Researcher: The site on this LexA family protein from Alteromonas mixes greasy strands with exposed backbone and charged loops, so a binder must cover hydrocarbon while finding partners for polar groups.

The target is: MLKVLKLKIQAGIVGFESPASGYVEQSINLDSLLIDKPAATFIGLAQGNSMVGDGIFDGDLLIISRSEPIKDNAVVVCAVGGEFVCKRLDMRNRRLLSSSPDYPPYQISDADDFTIEGTVIRSVRLFKPLNIQ

The starting minibinder, two helices joined by a long loop, is: QFPPEFTPEEQADMVRRSREQLRRRRAGAPSVGDQVLLLVPVPAADESGESPLTRALRALQALA

Predicted starting complex, target first:
Amino acid sequence: MLKVLKLKIQAGIVGFESPASGYVEQSINLDSLLIDKPAATFIGLAQGNSMVGDGIFDGDLLIISRSEPIKDNAVVVCAVGGEFVCKRLDMRNRRLLSSSPDYPPYQISDADDFTIEGTVIRSVRLFKPLNIQ
Amino acid sequence: QFPPEFTPEEQADMVRRSREQLRRRRAGAPSVGDQVLLLVPVPAADESGESPLTRALRALQALA
């Protein structure tokens, strides 16, 4: 949770004891900032470098939404052949693209076990590894 | 539009599939791409008051 100090905003409500009445601490909950609908959201860990052209690098956190509309050219997480992968969706040509020129397009076949799990709505670069206690 | 929500079964299945994917990668199995994700759902708020994001990140850290 981020704490933000700002000047007090006058409300029409009385009854508060406020020795420091000139300031109101506001806090920003990162859950609310990063996650639109928690019940429809999952967190991913990016592995590899095939999406660096979209600013997604190995070790980045991905915020993925099941409630976000799936649109052409969206960055999606999908299941292909039992694997979770992050790709750019080319709906017109039925392809999964990496955003790096070093990784060729993957053609979607009707025989493939293919499911779009959600849309990547945000990414978080971790320059220092998480140590959650 | 009504957003799709994860069921507890879907949440458990996602974690299971993530573990299987990681296991296959460590064993050298081929894959369809090199951008492989470990996926965990964001849990419902619980009695602890701990943020759902923190709980999801801890679960992700435990898988990695």

Modeller: Every structure and outcome here is a computed prediction, untested by experiment. Each variant is built on, and compared with, the best design so far, the incumbent.

Researcher: Binder Pro4, in the opening loop, touches target Arg66 and Ser67. Is binding gained or reduced with P4D?

Modeller: Gained, as predicted, so this becomes the incumbent. Asp4 touches only Ser67, while binder Arg25 and Gln35 add hydrogen bonds elsewhere. An acid may suit the nearby basic residues, though no salt bridge appears in this variant.

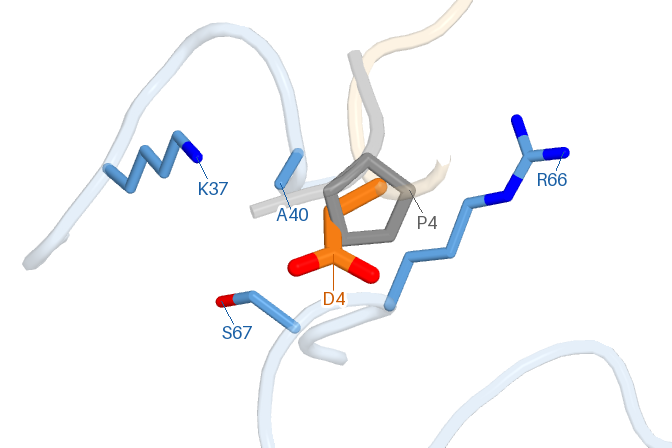
P4D beside target Lys37, Arg66 and Ser67, with the old side chain gray, the new one orange and the target blue. Here and below, any dashes link polar atoms that lie close in one sampled model; a bond that most other predictions lack is treated as absent in the text.

Researcher: Binder Met14, in the first helix, rests against target Phe42. How does M14A affect the bound state?

Modeller: It is predicted to be destabilised. Alanine still reaches Phe42, but probably covers less of the ring.

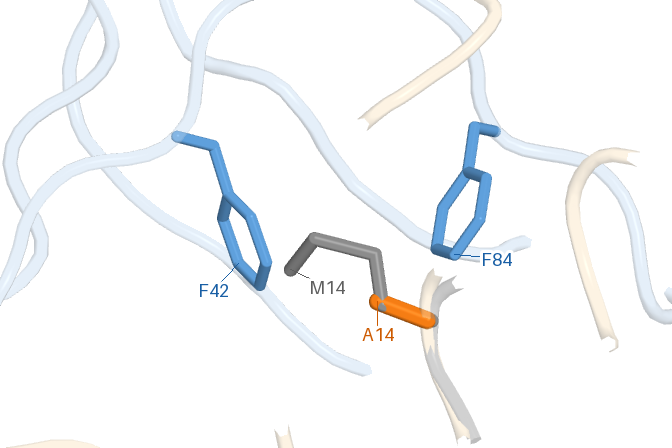
M14A with target Phe42 and Phe84.

Researcher: Would M14F, at that same contact, tighten or loosen the grip?

Modeller: Loosen it, in the model. Phenylalanine reaches target Phe42, Phe84 and Glu117, but binder loop contacts slip. Methionine stays, perhaps because it offers bulk with flexibility.

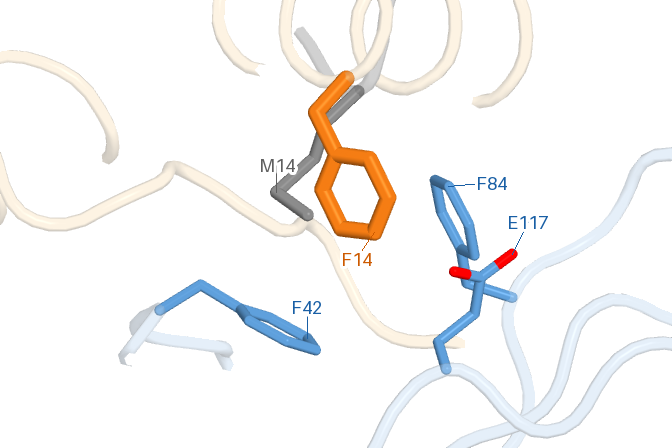
M14F with target Phe42, Phe84 and Glu117.

Researcher: Binder Leu39, in the long loop, touches target Phe42 and Phe84, while terminal Ala64 has no steady partner. How do L39P and A64Q together alter the interaction?

Modeller: The predicted interaction is enhanced, and both are carried forward. Pro39 keeps both aromatic partners, Gln64 grazes target Leu45, and the binder's second helix gains contact with target Ile43, although binder Leu38 lets go of Leu45. Proline may stiffen the loop usefully, but neither mutation can be credited alone.

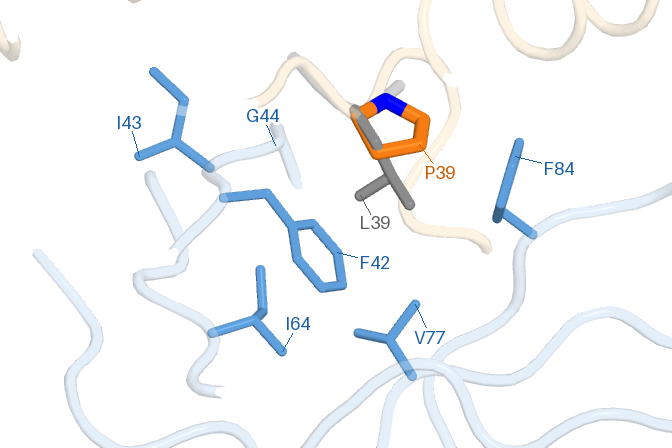
L39P with target Phe42, Ile43 and Phe84.

Researcher: Binder Val32, in the long loop, hydrogen-bonds through its backbone to target Glu83. Does V32L gain binding or reduce it?

Modeller: Predicted binding is reduced. Leucine keeps that bond, so the local contacts leave the loss unexplained.

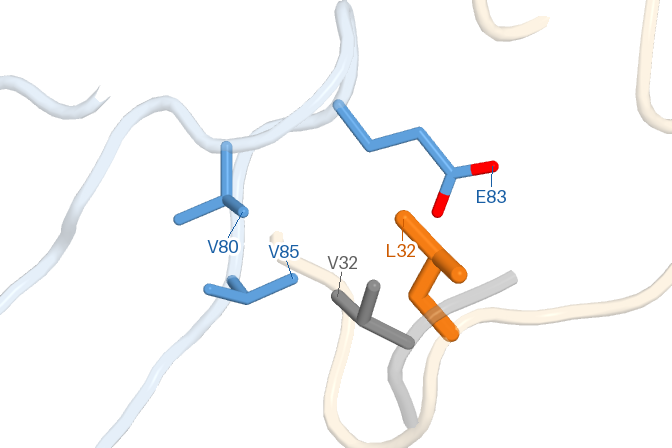
V32L with target Val80, Glu83 and Val85.

Researcher: Binder Glu5 lies against target Lys37 and Ala39. What is the impact of E5R on the bound state?

Modeller: The modelled complex is greatly destabilised. Arginine keeps only Ala39, binder Pro39 leaves its aromatic partners, and binder Val40 loses its backbone bond to target Ile43. Repulsion from Lys37 is a plausible cause.

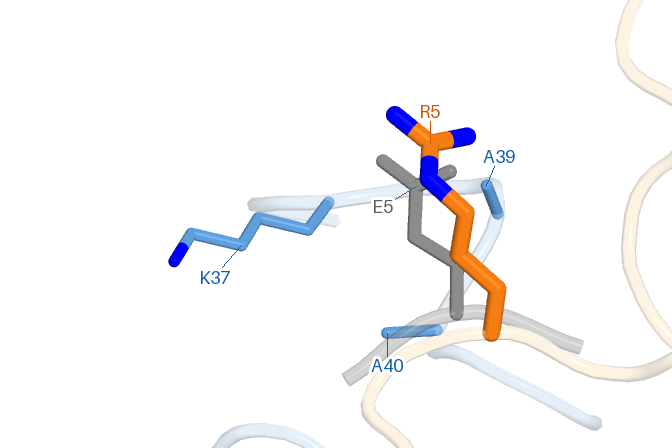
E5R with target Lys37, Ala39 and Ala40.

Researcher: Binder Val15, in the first helix, makes no lasting target contact. Would V15M tighten or loosen the grip?

Modeller: It is expected to tighten it, giving a new incumbent. Met15 has no steady partner either, but binder Met14 gains target Phe84 and binder Val36 gains target Leu62. The effect seems indirect, possibly through methionine's greater preference for helices.

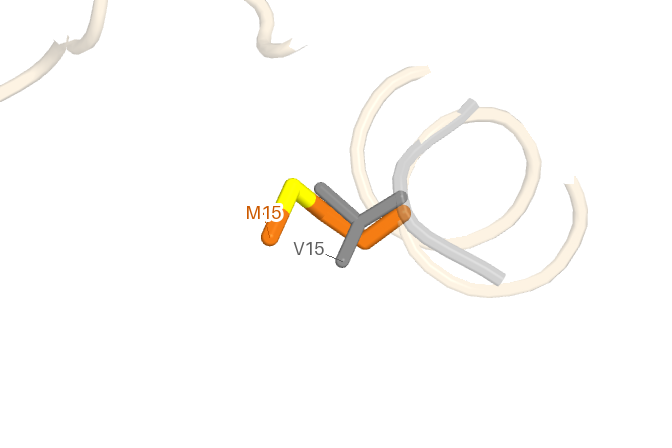
V15M, with no target residue close enough to draw.

Researcher: Binder Val36, in the long loop, now nestles among target Gly44, Leu62, Val77, Phe84 and Cys86, and pairs backbones with Phe84. How does V36A alter the interaction?

Modeller: It diminishes the computed interaction. Alanine loses those contacts and pairs with the backbone of target Gln47 instead. A methyl group is probably too small to anchor the loop in that pocket.

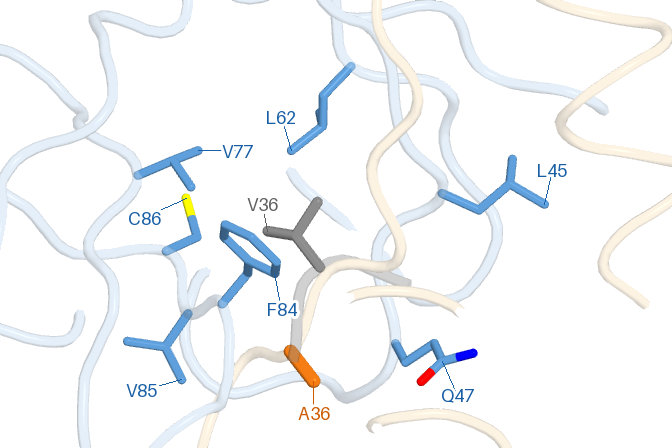
V36A with target Gln47, Leu62, Val77, Phe84 and Cys86.

Researcher: Next door, binder Leu37 pairs backbones with target Leu45 and touches target Gln47. Is binding gained or reduced with L37P?

Modeller: Sharply reduced, by prediction. Proline touches only target Val77, and the pairing is gone. It lacks an amide hydrogen, which likely makes it a poor partner for this strand.

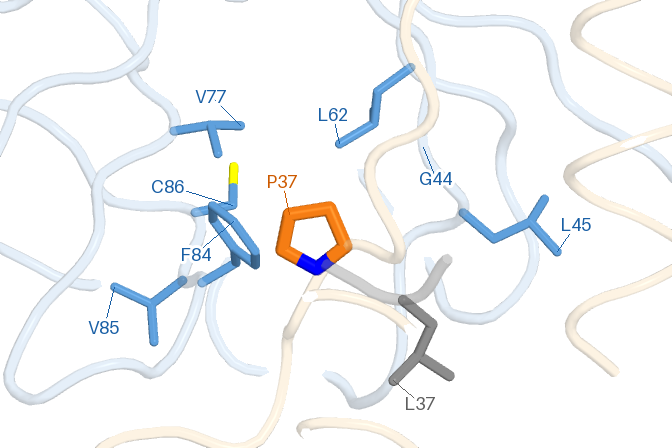
L37P with target Leu45, Leu62 and Val77.

Researcher: Binder Gln35, in the same loop, hydrogen-bonds to target Gln47 and Glu83. How does the bound state respond to Q35R?

Modeller: The prediction is destabilisation. Arginine keeps Gln47 and forms a salt bridge with Glu83, but binder Gln21, Arg25 and Ser31 lose their respective contacts with target Phe84, Gln47 and Glu83. The longer side chain may unsettle this polar network.

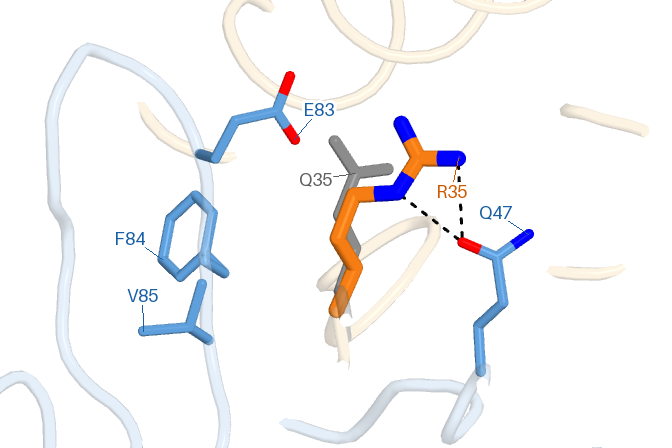
Q35R with target Gln47 and Glu83.

Researcher: Binder Val32 now touches target Val80 as well as Glu83. Would V32L plus Q35R, again replacing the link between Gln47 and Glu83, tighten or loosen the grip?

Modeller: The modelled grip loosens. Leu32 has no steady contact, and Arg35 forms its salt bridge with the same neighbouring losses. Each was unfavourable alone, and pairing them brings no rescue.

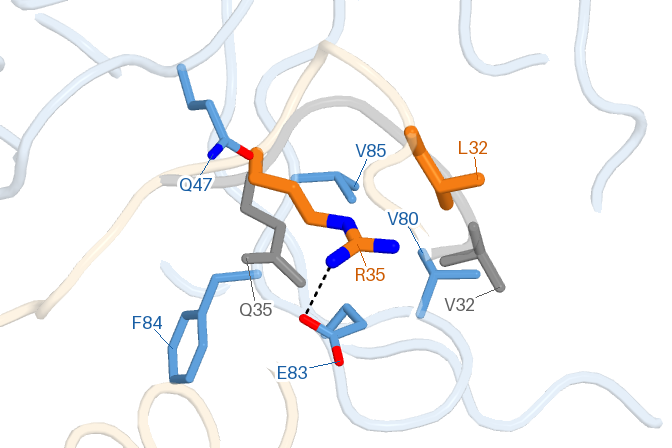
Q35R and V32L with target Gln47, Val80 and Glu83.

Researcher: Binder Arg26, in the first helix, has no regular target partner. How does R26K, combined with Q35R, alter the interaction?

Modeller: It is predicted to be diminished. Lys26 stays free, and Arg35 bonds to target Gln47 without the salt bridge. The same neighbouring contacts vanish, suggesting that Q35R contributes, though R26K is not isolated.

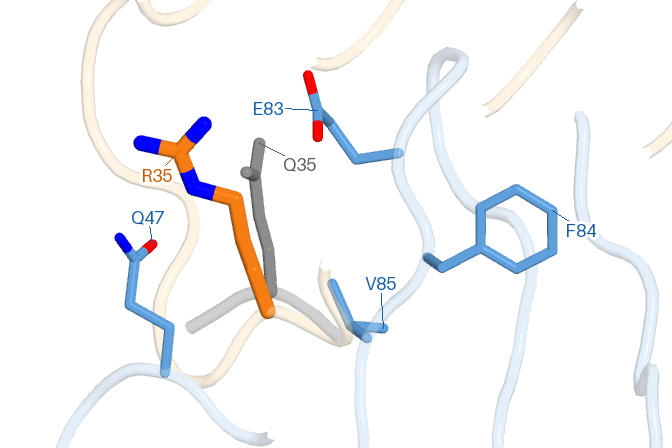
Q35R with target Gln47, Glu83 and Phe84.

Researcher: Binder Pro3, in the opening loop, only brushes target Arg66. Is binding gained or reduced with P3E?

Modeller: Reduced, in the prediction. Glutamate finds no steady partner, and binder Met14 loses target Phe84. Losing proline's rigidity may matter, but the contacts explain little.

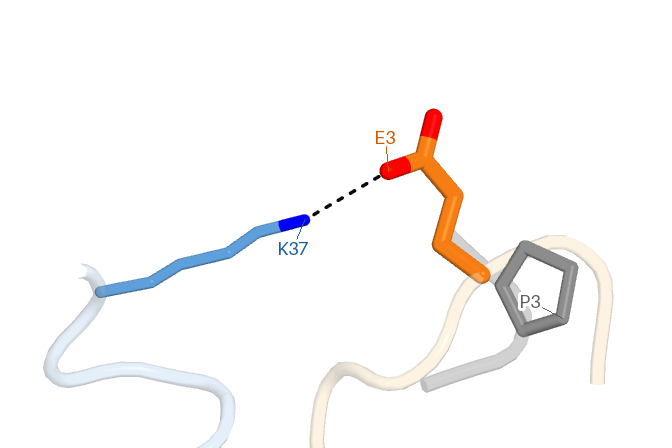
P3E near target Lys37.

Researcher: Binder Asp34, in the long loop, sits against target Gln47 and Gly48 and hydrogen-bonds to target Asn49 and Ser50. What does D34E do to the bound state?

Modeller: It strongly destabilises the predicted complex. Glutamate trades those contacts for target Tyr103 and a salt bridge with target Lys87, while binder Gln35 loses its backbone bonds to Gln47. The charge is unchanged, so the extra length probably spoils the fit.

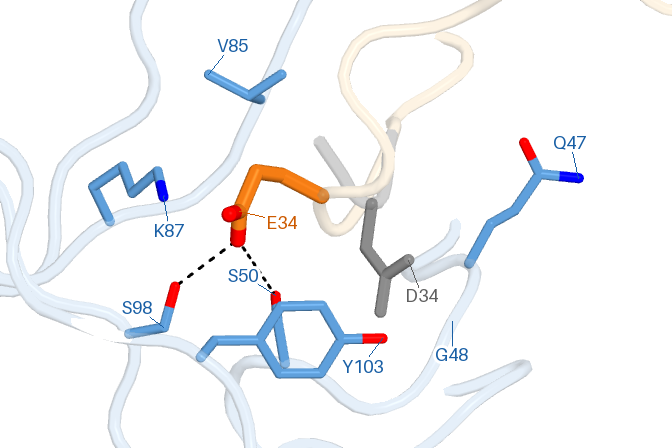
D34E with target Gln47, Gly48, Ser50, Lys87 and Tyr103.

Researcher: Binder Ser51, just before the second helix, hydrogen-bonds to target Asp31. Would S51H tighten or loosen the grip?

Modeller: Loosen it considerably, the model says. Histidine touches target Asn29 and Asp31 without that bond, and distant binder Asp34 loses contacts too. A bulky ring probably cannot copy the small hydroxyl's geometry.

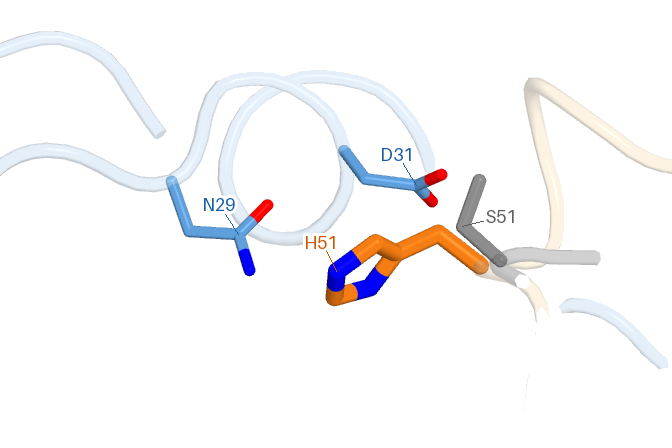
S51H with target Asn29 and Asp31.

Researcher: Binder Gln21, in the first helix, hydrogen-bonds to the backbone of target Phe84. How does Q21A, together with Q35R at the Gln47 and Glu83 contact, alter the interaction?

Modeller: The expected interaction is weaker. Ala21 merely skims target Gly82, Glu83 and Phe84, while Arg35 forms its salt bridge. Losing the hydrogen bond may hurt, but Q35R is unfavourable by itself.

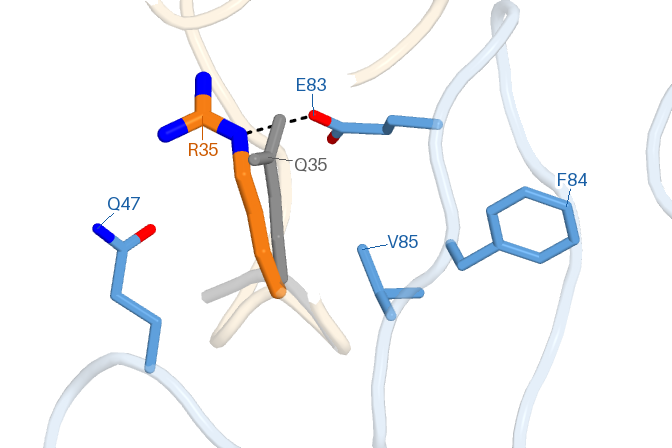
Q35R with target Gln47, Glu83 and Phe84.

Researcher: Binder Ala56, in the second helix, meets target Ile43. Is binding gained or reduced with A56I?

Modeller: Predicted binding falls steeply. Isoleucine still touches Ile43, but binder Ser51, Leu53 and Leu57 lose their respective contacts with target Asp31, Ile35 and Ile43. The added bulk probably props the helix away.

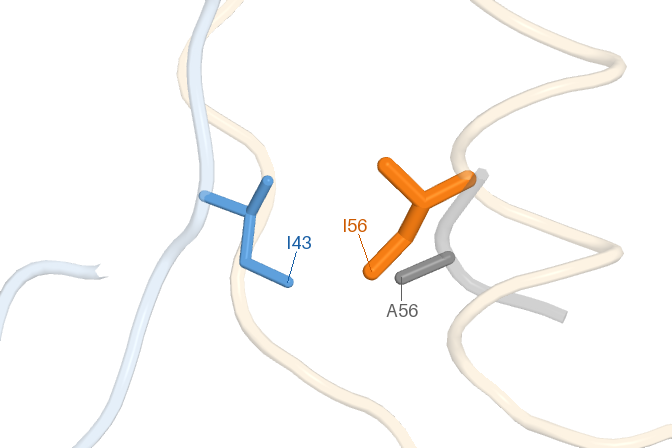
A56I with target Ile43.

Researcher: Which design comes out best overall?

Modeller: The one carrying P4D, V15M, L39P and A64Q, with a confidently modelled interface and far better predicted binding than the start.

Its sequence is: QFPDEFTPEEQADMMRRSREQLRRRRAGAPSVGDQVLLPVPVPAADESGESPLTRALRALQALQ

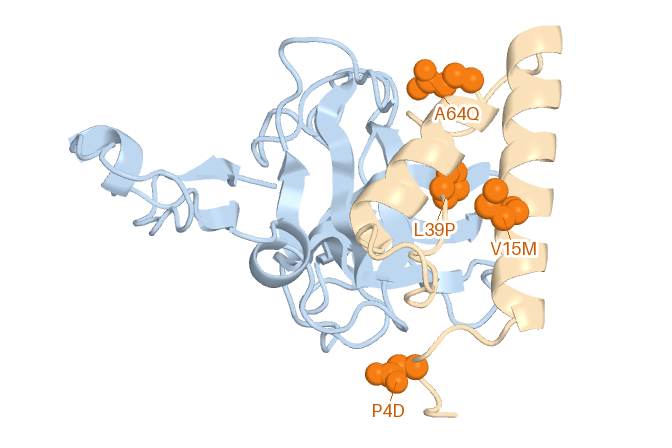
The final complex, with the target pale blue, the binder pale orange and side chains that differ from the start as orange spheres.

Researcher: So what does this target want from a binder?

Modeller: The predictions favor a loop that pairs with the target's backbone from Thr41 to Gln47 and seats binder Val36 in the pocket around target Leu62, Val77 and Phe84. Flexible binder Met14 and compact Pro39 cover target Phe42 and Phe84, while small Ala56 lets the second helix lie against target Ile43.

Among polar contacts, they favor short binder Asp34 at the target's Ser50 loop, neutral Gln35 between target Gln47 and Glu83, and Ser51 at target Asp31. Acidic binder Asp4 and Glu5 suit target Lys37, with which Asp4 forms a salt bridge in the final model.

They argue against proline at binder position 37, arginine at 5 or 35, shrinking Met14 or Val36, and enlarging Met14, Val32, Asp34, Ser51 or Ala56. A new salt bridge is a poor trade here when it displaces existing hydrogen bonds.